Engineer: The target is a SnoaL-like domain protein from an unclassified Marinobacterium, and the site is a helical surface rich in acidic residues. The binder is a nanobody, numbered sequentially along its chain.

Target: MNQTSVKQYVELFENLTPDSVTQFESLVTPDVRFADPFNDVRGFSKMCEILTDMFERSEDPSFTVFEWCEQPEAAYVRWEFRAKLPVLGVFTTEGVSRLSINESGLITEHLDYWDSAPLYMKLPLLGRILRSIKAKMALPS

Starting binder: QLQLVESGGGLVQAGGSMRLSCAASRNISTLYMGWHRQAPGKQRELVAKIFFTDIDYADSVKGRFTISRDNTKNTVYLQMNSLKVEDTAVYYCAAKGVRDIDPYWGQGTQVTVSS

Co-folded model of the target and the binder:
């Protein structure tokens, strides 16, 4: 029952521009929860703030959706995000979004799960410490 | 740098209508946009603001004023109906990005409502 909603949502994300952010209004509830490793907010205007910030802080941000699977009240979407960040250059990460969907087919929650540690590892001083810890935790090659 | 240019102000009789325009020097689709006004001897006050589909009005203008925007023209509008003498003020366009602390301001346009 929810395949059309998820397909529309995914397509909007894959074709997202600053001007098309407003189109999510018809796909989400007014109090939609939107969360990622840095944010956990409620409200469509708060969701717009996060998406706008992505465009303000990066060049050519883009999502590529590889696949998704659906349950009656949820969907799991596997994707890749790529953007050019100031100073840090091209950043690529893979992630999964869990989408909660109500009986009307509207998205009520969008929870992003991805590894933000590579961003922290680029910081002066703290990044050296984190890279050292990661190297110690990894199996020897 | 963001530049804002207001237009459309002038003299109008009470009960009349007027439309203000604010042209921006860049795309406004991701900006908080708003109208403020300052009457003689008073502090500048918010009149209306818009961010995507989120719109808010001061109580004194609800039902009479309408904020809108045309992102293809980088322009924000304020339609003012049922004008009162108390609406006499300089009207300023304001724009703010999501991480900006302070808004960018236009030069203002005078609206004078005569009885």
């Amino acid at each position: 029952m929810n395949q059309t909603s998820v397909k529309q949502y995914v397509e909007l994300f894959e074709n997202l521009t600053p001007d098309s952010v407003t189109q999510f209004e018809s796909l989400v509830t007014p109090d939609v929860r939107f969360a990622d490793p840095f944010n956990d907010v409620r409200g469509f205007s708060k969701m717009c703030e996060i998406l706008t910030d992505m465009f303000e802080r990066s060049e050519d941000p883009s999502f590529t959706v590889f696949e998704w699977c659906e349950q009656p009240e949820a969907a799991y979407v596997r994707w890749e995000f790529r953007a050019k960040l100031p100073v840090l250059g091209v950043f690529t990460t893979e992630g999964v979004s869990r989408l909660s969907i109500n009986e009307s087919g509207l998205i009520t929650e969008h929870l992003d799960y991805w590894d933000s540690a590579p961003l922290y590892m680029k910081l002066p001083l703290l990044g050296r410490i984190l890279r050292s810890i990661k190297a110690k935790m990894a199996l020897p090659s | 740098q963001l530049q804002l240019v207001e237009s459309g102000g002038g003299l109008v009789q009470a009960g009349g209508s007027m439309r203000l325009s604010c042209a921006a020097s860049r795309n406004i689709s991701t900006l908080y946009m708003g109208w403020h006004r300052q009457a003689p001897g008073k502090q500048r006050e918010l009149v209306a603001k818009i961010f995507f589909t989120d719109i808010d009005y001061a109580d004194s203008v609800k039902g009479r004023f309408t904020i809108s925007r045309d992102n293809t023209k980088n322009t924000v509008y304020l339609q003012m109906n049922s004008l009162k003498v108390e609406d006499t003020a300089v009207y300023y366009c304001a724009a703010k990005g999501v991480r900006d602390i302070d808004p960018y301001w236009g030069q203002g346009t005078q609206v004078t409502v005569s009885s």

Analyst: All structures and binding effects here are model predictions, so experiments might show something different. Initially, the binder's CDR1 loop reaches target D19 and E56, CDR2 sets F52 against target V21, T22 and C48, and CDR3 pairs R99 with target D53.

Engineer: Which direction does binding move with R26Y, Y32R and V98Q?

Analyst: Downward, in the prediction. R32 gains a salt bridge to target E49 and Q98 a hydrogen bond to target T52, but Y26 gives up the salt bridge to target E56. Losing that and valine's packing may outweigh the gains.

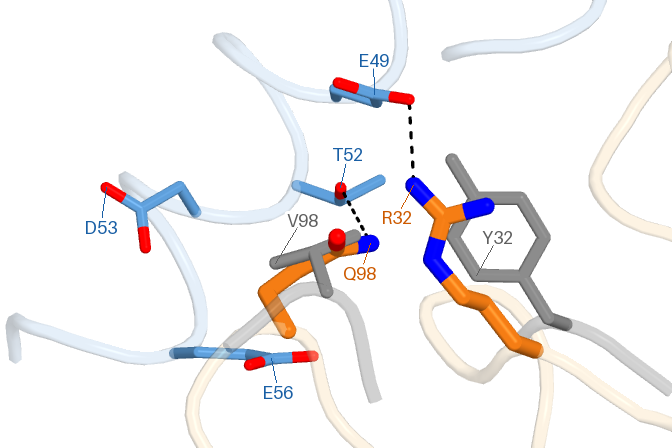
V98Q and Y32R beside target E49, T52, D53 and E56, with old side chains gray, new ones orange and target residues blue. The close-ups each come from a single predicted structure, whose polar contacts are dashed; only those that persist from model to model count as bonds in the text.

Engineer: Is binding lower or higher after S29R, F52W and T53H?

Analyst: Much lower, as modelled. The original residues touch target D19, V21, T22, E25 and C48, while this design cannot be placed reliably. Three larger side chains may crowd the site.

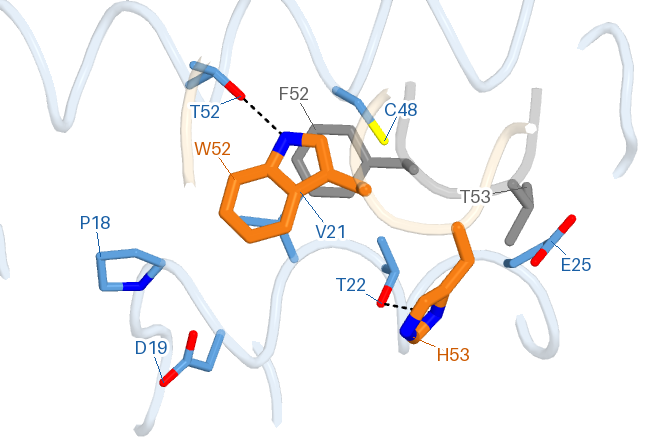
F52W and T53H with target P18, D19, V21, T22, E25, C48 and T52.

Engineer: What is the net effect of N27K and S29T?

Analyst: A predicted gain, making this the working design. T29 keeps serine's hydrogen bond to target D19 and adds packing against target P18 and D19. K27 finds no lasting partner, so threonine's extra methyl may be responsible, though neither change is isolated.

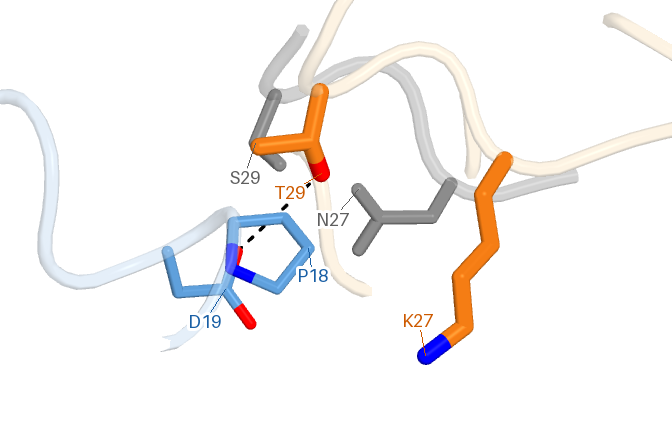
S29T and N27K beside target P18 and D19.

Engineer: Before I order P103Y, does it hurt binding?

Analyst: No, it is predicted to be essentially neutral. Neither proline nor tyrosine makes steady contact with the target, and the change is not kept.

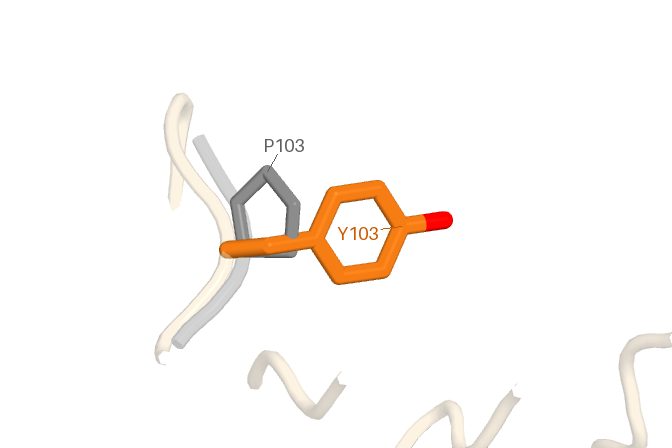
P103Y, with no target residue near enough to draw.

Engineer: Could F52R cost the binder some grip?

Analyst: Yes, the modelled grip loosens sharply. Phenylalanine rests against target V21, T22 and C48, and with arginine no convincing binding arrangement emerges. That largely nonpolar patch probably suits an aromatic ring better than a flexible, charged chain.

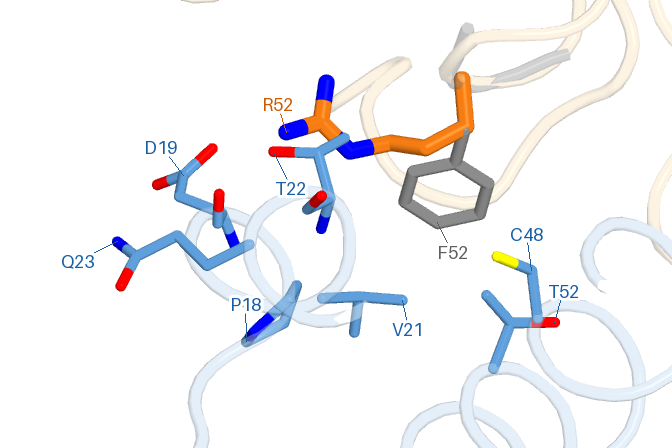
F52R laid onto the earlier design's pose, near target residues including V21, T22 and C48.

Engineer: Is the design with T30I, F52Y and V98E predicted to bind more strongly?

Analyst: No, far more weakly, and its placement is uncertain. Isoleucine cannot keep threonine's hydrogen bond to target E56, tyrosine brings a hydroxyl to the nonpolar patch, and glutamate replaces a valine beside target E49 and D53, risking repulsion. Any could contribute.

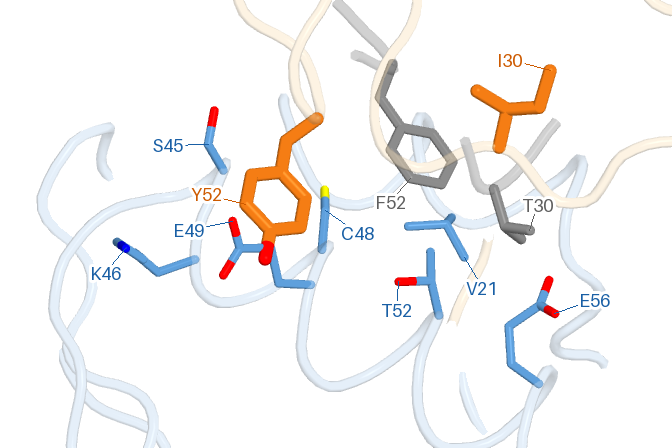
F52Y and T30I laid onto the earlier design's pose, near target residues including V21, C48, T52 and E56.

Engineer: Which way does binding move with T30N, I101E and P103Y?

Analyst: Strongly upward in the prediction, and all three enter the working design. N30 trades threonine's hydrogen bond to target E56 for bonds to target T52 and the P18 backbone. Binder K27 now forms a salt bridge with target D19 as T29 lets go, and binder F51 gains a backbone hydrogen bond with target S45. E101 and Y103 make no steady contact, and P103Y alone is neutral, so asparagine's amide is the likeliest cause, though unproven.

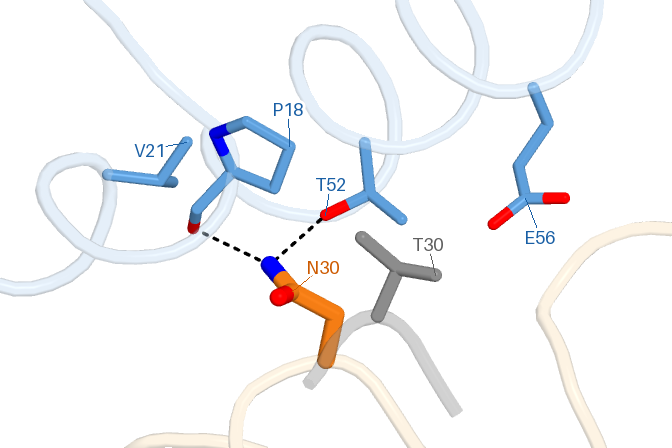
T30N with target P18, V21, T52 and E56.

Engineer: Is binding lower or higher after K27N and F51I?

Analyst: Lower, as computed. N27 loses the salt bridge to target D19. I51 keeps the backbone bond with target S45 but stops packing against it, and binder F52 leaves target V21. The ring at binder position 51 may help seat CDR2.

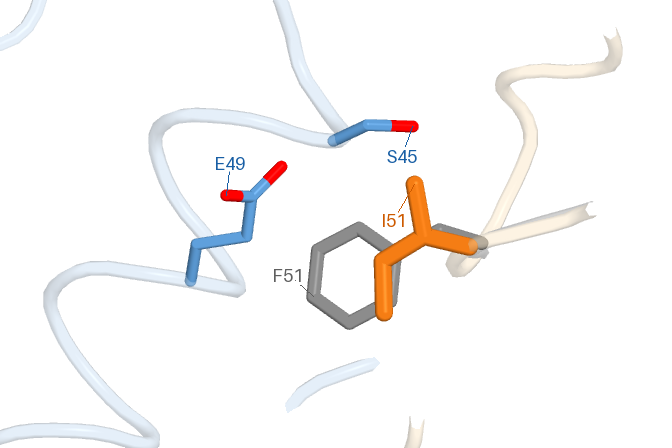
F51I beside target S45 and E49.

Engineer: What is the net effect of K27A and T53W?

Analyst: A predicted loss. Alanine cannot pair with target D19. W53 reaches target T22 but loses threonine's side-chain hydrogen bond to target S45, while binder F51 stops packing there. The added bulk apparently fails to compensate.

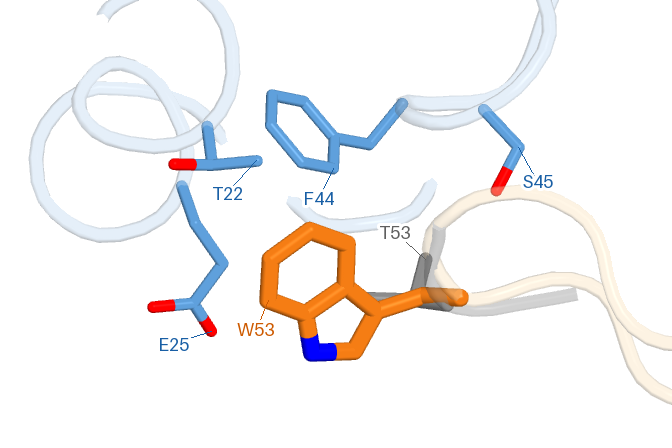
T53W with target T22, E25, F44 and S45.

Engineer: Before D54Q goes on the order sheet, does it hurt?

Analyst: Yes, predicted binding suffers badly. Glutamine still hydrogen-bonds to target S45, but the backbone bonds linking binder positions 51, 53 and 54 with that serine all disappear. The shorter aspartate probably holds the loop in the shape those bonds need.

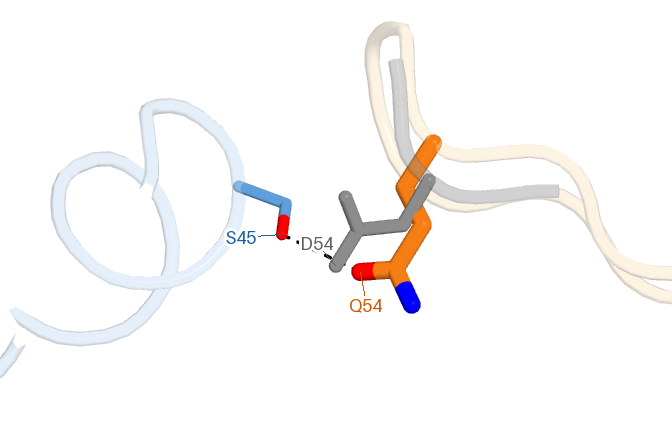
D54Q beside target S45.

Engineer: Could K27N, T29W and T53E cost some grip?

Analyst: Yes, a great deal in the model, which finds no dependable placement. The changes remove the charge partner of target D19, add bulk near target T22, and put an acid where threonine touches target E25. Crowding and repulsion are both plausible.

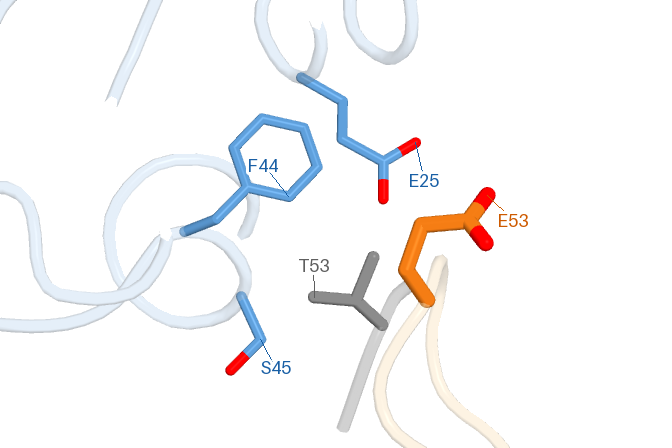
T53E with target E25, F44 and S45.

Engineer: Is the design with K27N and D100K predicted to bind more strongly?

Analyst: No, it appears comparable, so the working design stays. The salt bridge to target D19 goes, K100 only grazes target E56, and binder V98 and R99 gain backbone hydrogen bonds with that glutamate. Either these effects cancel or the bridge matters little.

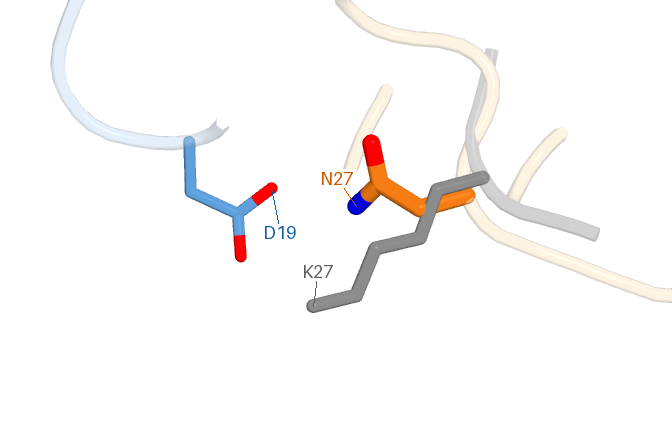
K27N beside target D19.

Engineer: Which direction does binding take with K27H and T53W?

Analyst: Downward, by prediction. H27 only brushes target D19, although binder T29 regains its hydrogen bond there. W53 again sacrifices the side-chain bond to target S45. Both designs with W53 fall behind, which suggests a poor fit, but both also lack K27.

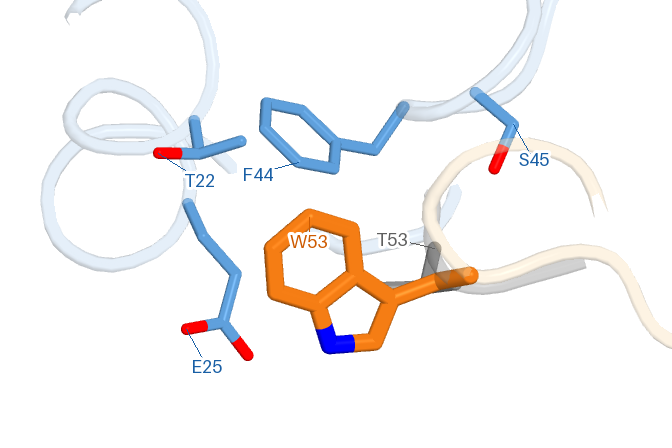
T53W among target T22, E25, F44 and S45.

Engineer: Is binding lower or higher after N30S and V98A?

Analyst: Far lower, as modelled. Serine bonds to target E56 in place of target P18 and T52, and alanine loses valine's packing against target T52 and D53. Binder K27's salt bridge also goes. Both replacements may be too short, though their effects cannot be separated.

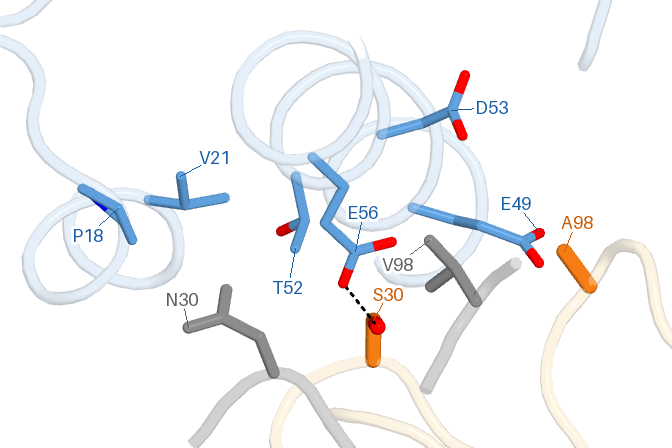
N30S and V98A with target P18, V21, E49, T52, D53 and E56.

Engineer: What is the net effect of F52L, V98R and R99Y?

Analyst: A large predicted loss. The changes remove the ring from the nonpolar patch, the compact valine beside target T52, and the salt bridge to target D53. The resulting complex is too uncertain for contacts to show which matters most.

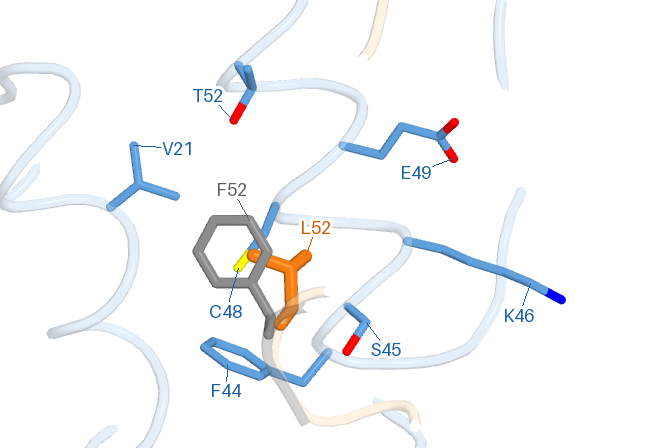
F52L laid onto the earlier design's pose, near target residues including V21, F44, S45 and C48.

Engineer: Before I order G97R, does it hurt binding?

Analyst: No, it is predicted to help, and it joins the working design. Glycine has no steady contact, whereas arginine lies against target E56, and binder V98 and R99 gain backbone hydrogen bonds with that residue. Positive charge plausibly suits this acidic edge, although no new salt bridge appears.

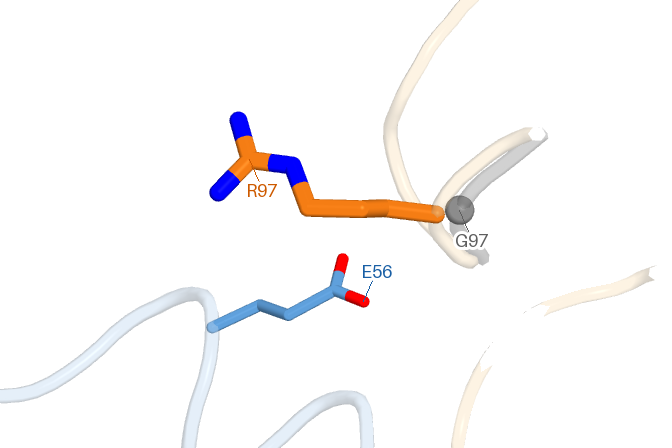
G97R beside target E56.

Engineer: Which design is best overall?

Analyst: The one carrying N27K, S29T, T30N, G97R, I101E and P103Y, predicted to bind far better than the start.

Its sequence: QLQLVESGGGLVQAGGSMRLSCAASRKITNLYMGWHRQAPGKQRELVAKIFFTDIDYADSVKGRFTISRDNTKNTVYLQMNSLKVEDTAVYYCAAKRVRDEDYYWGQGTQVTVSS

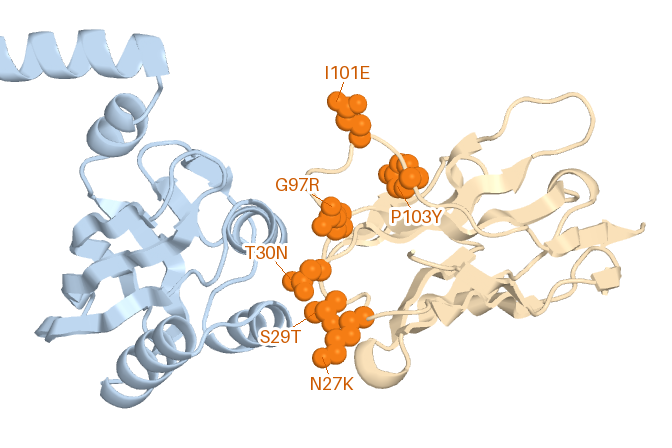
The whole final complex, with the target pale blue, the binder pale orange and side chains that differ from the start as orange spheres.

Engineer: So what does this target want from a binder?

Analyst: The predictions favor a CDR2 with phenylalanine at 52 against target V21, T22, F44 and C48, while aromatic F51, small hydroxyl-bearing T53 and short, acidic D54 hold target S45. In CDR1, they favor an amide at 30 linking target P18 and T52, with weaker support for lysine at 27. In CDR3, they favor arginine at 97 against target E56, compact valine at 98, and arginine at 99 paired with target D53.

Single changes support binder F52, D54 and R97, while the other preferences are inferred from combinations. The predictions argue against arginine at 52 and glutamine at 54 and, less firmly, against other replacements at 52, bulk or negative charge at 53, and shrinking 30 and 98 together.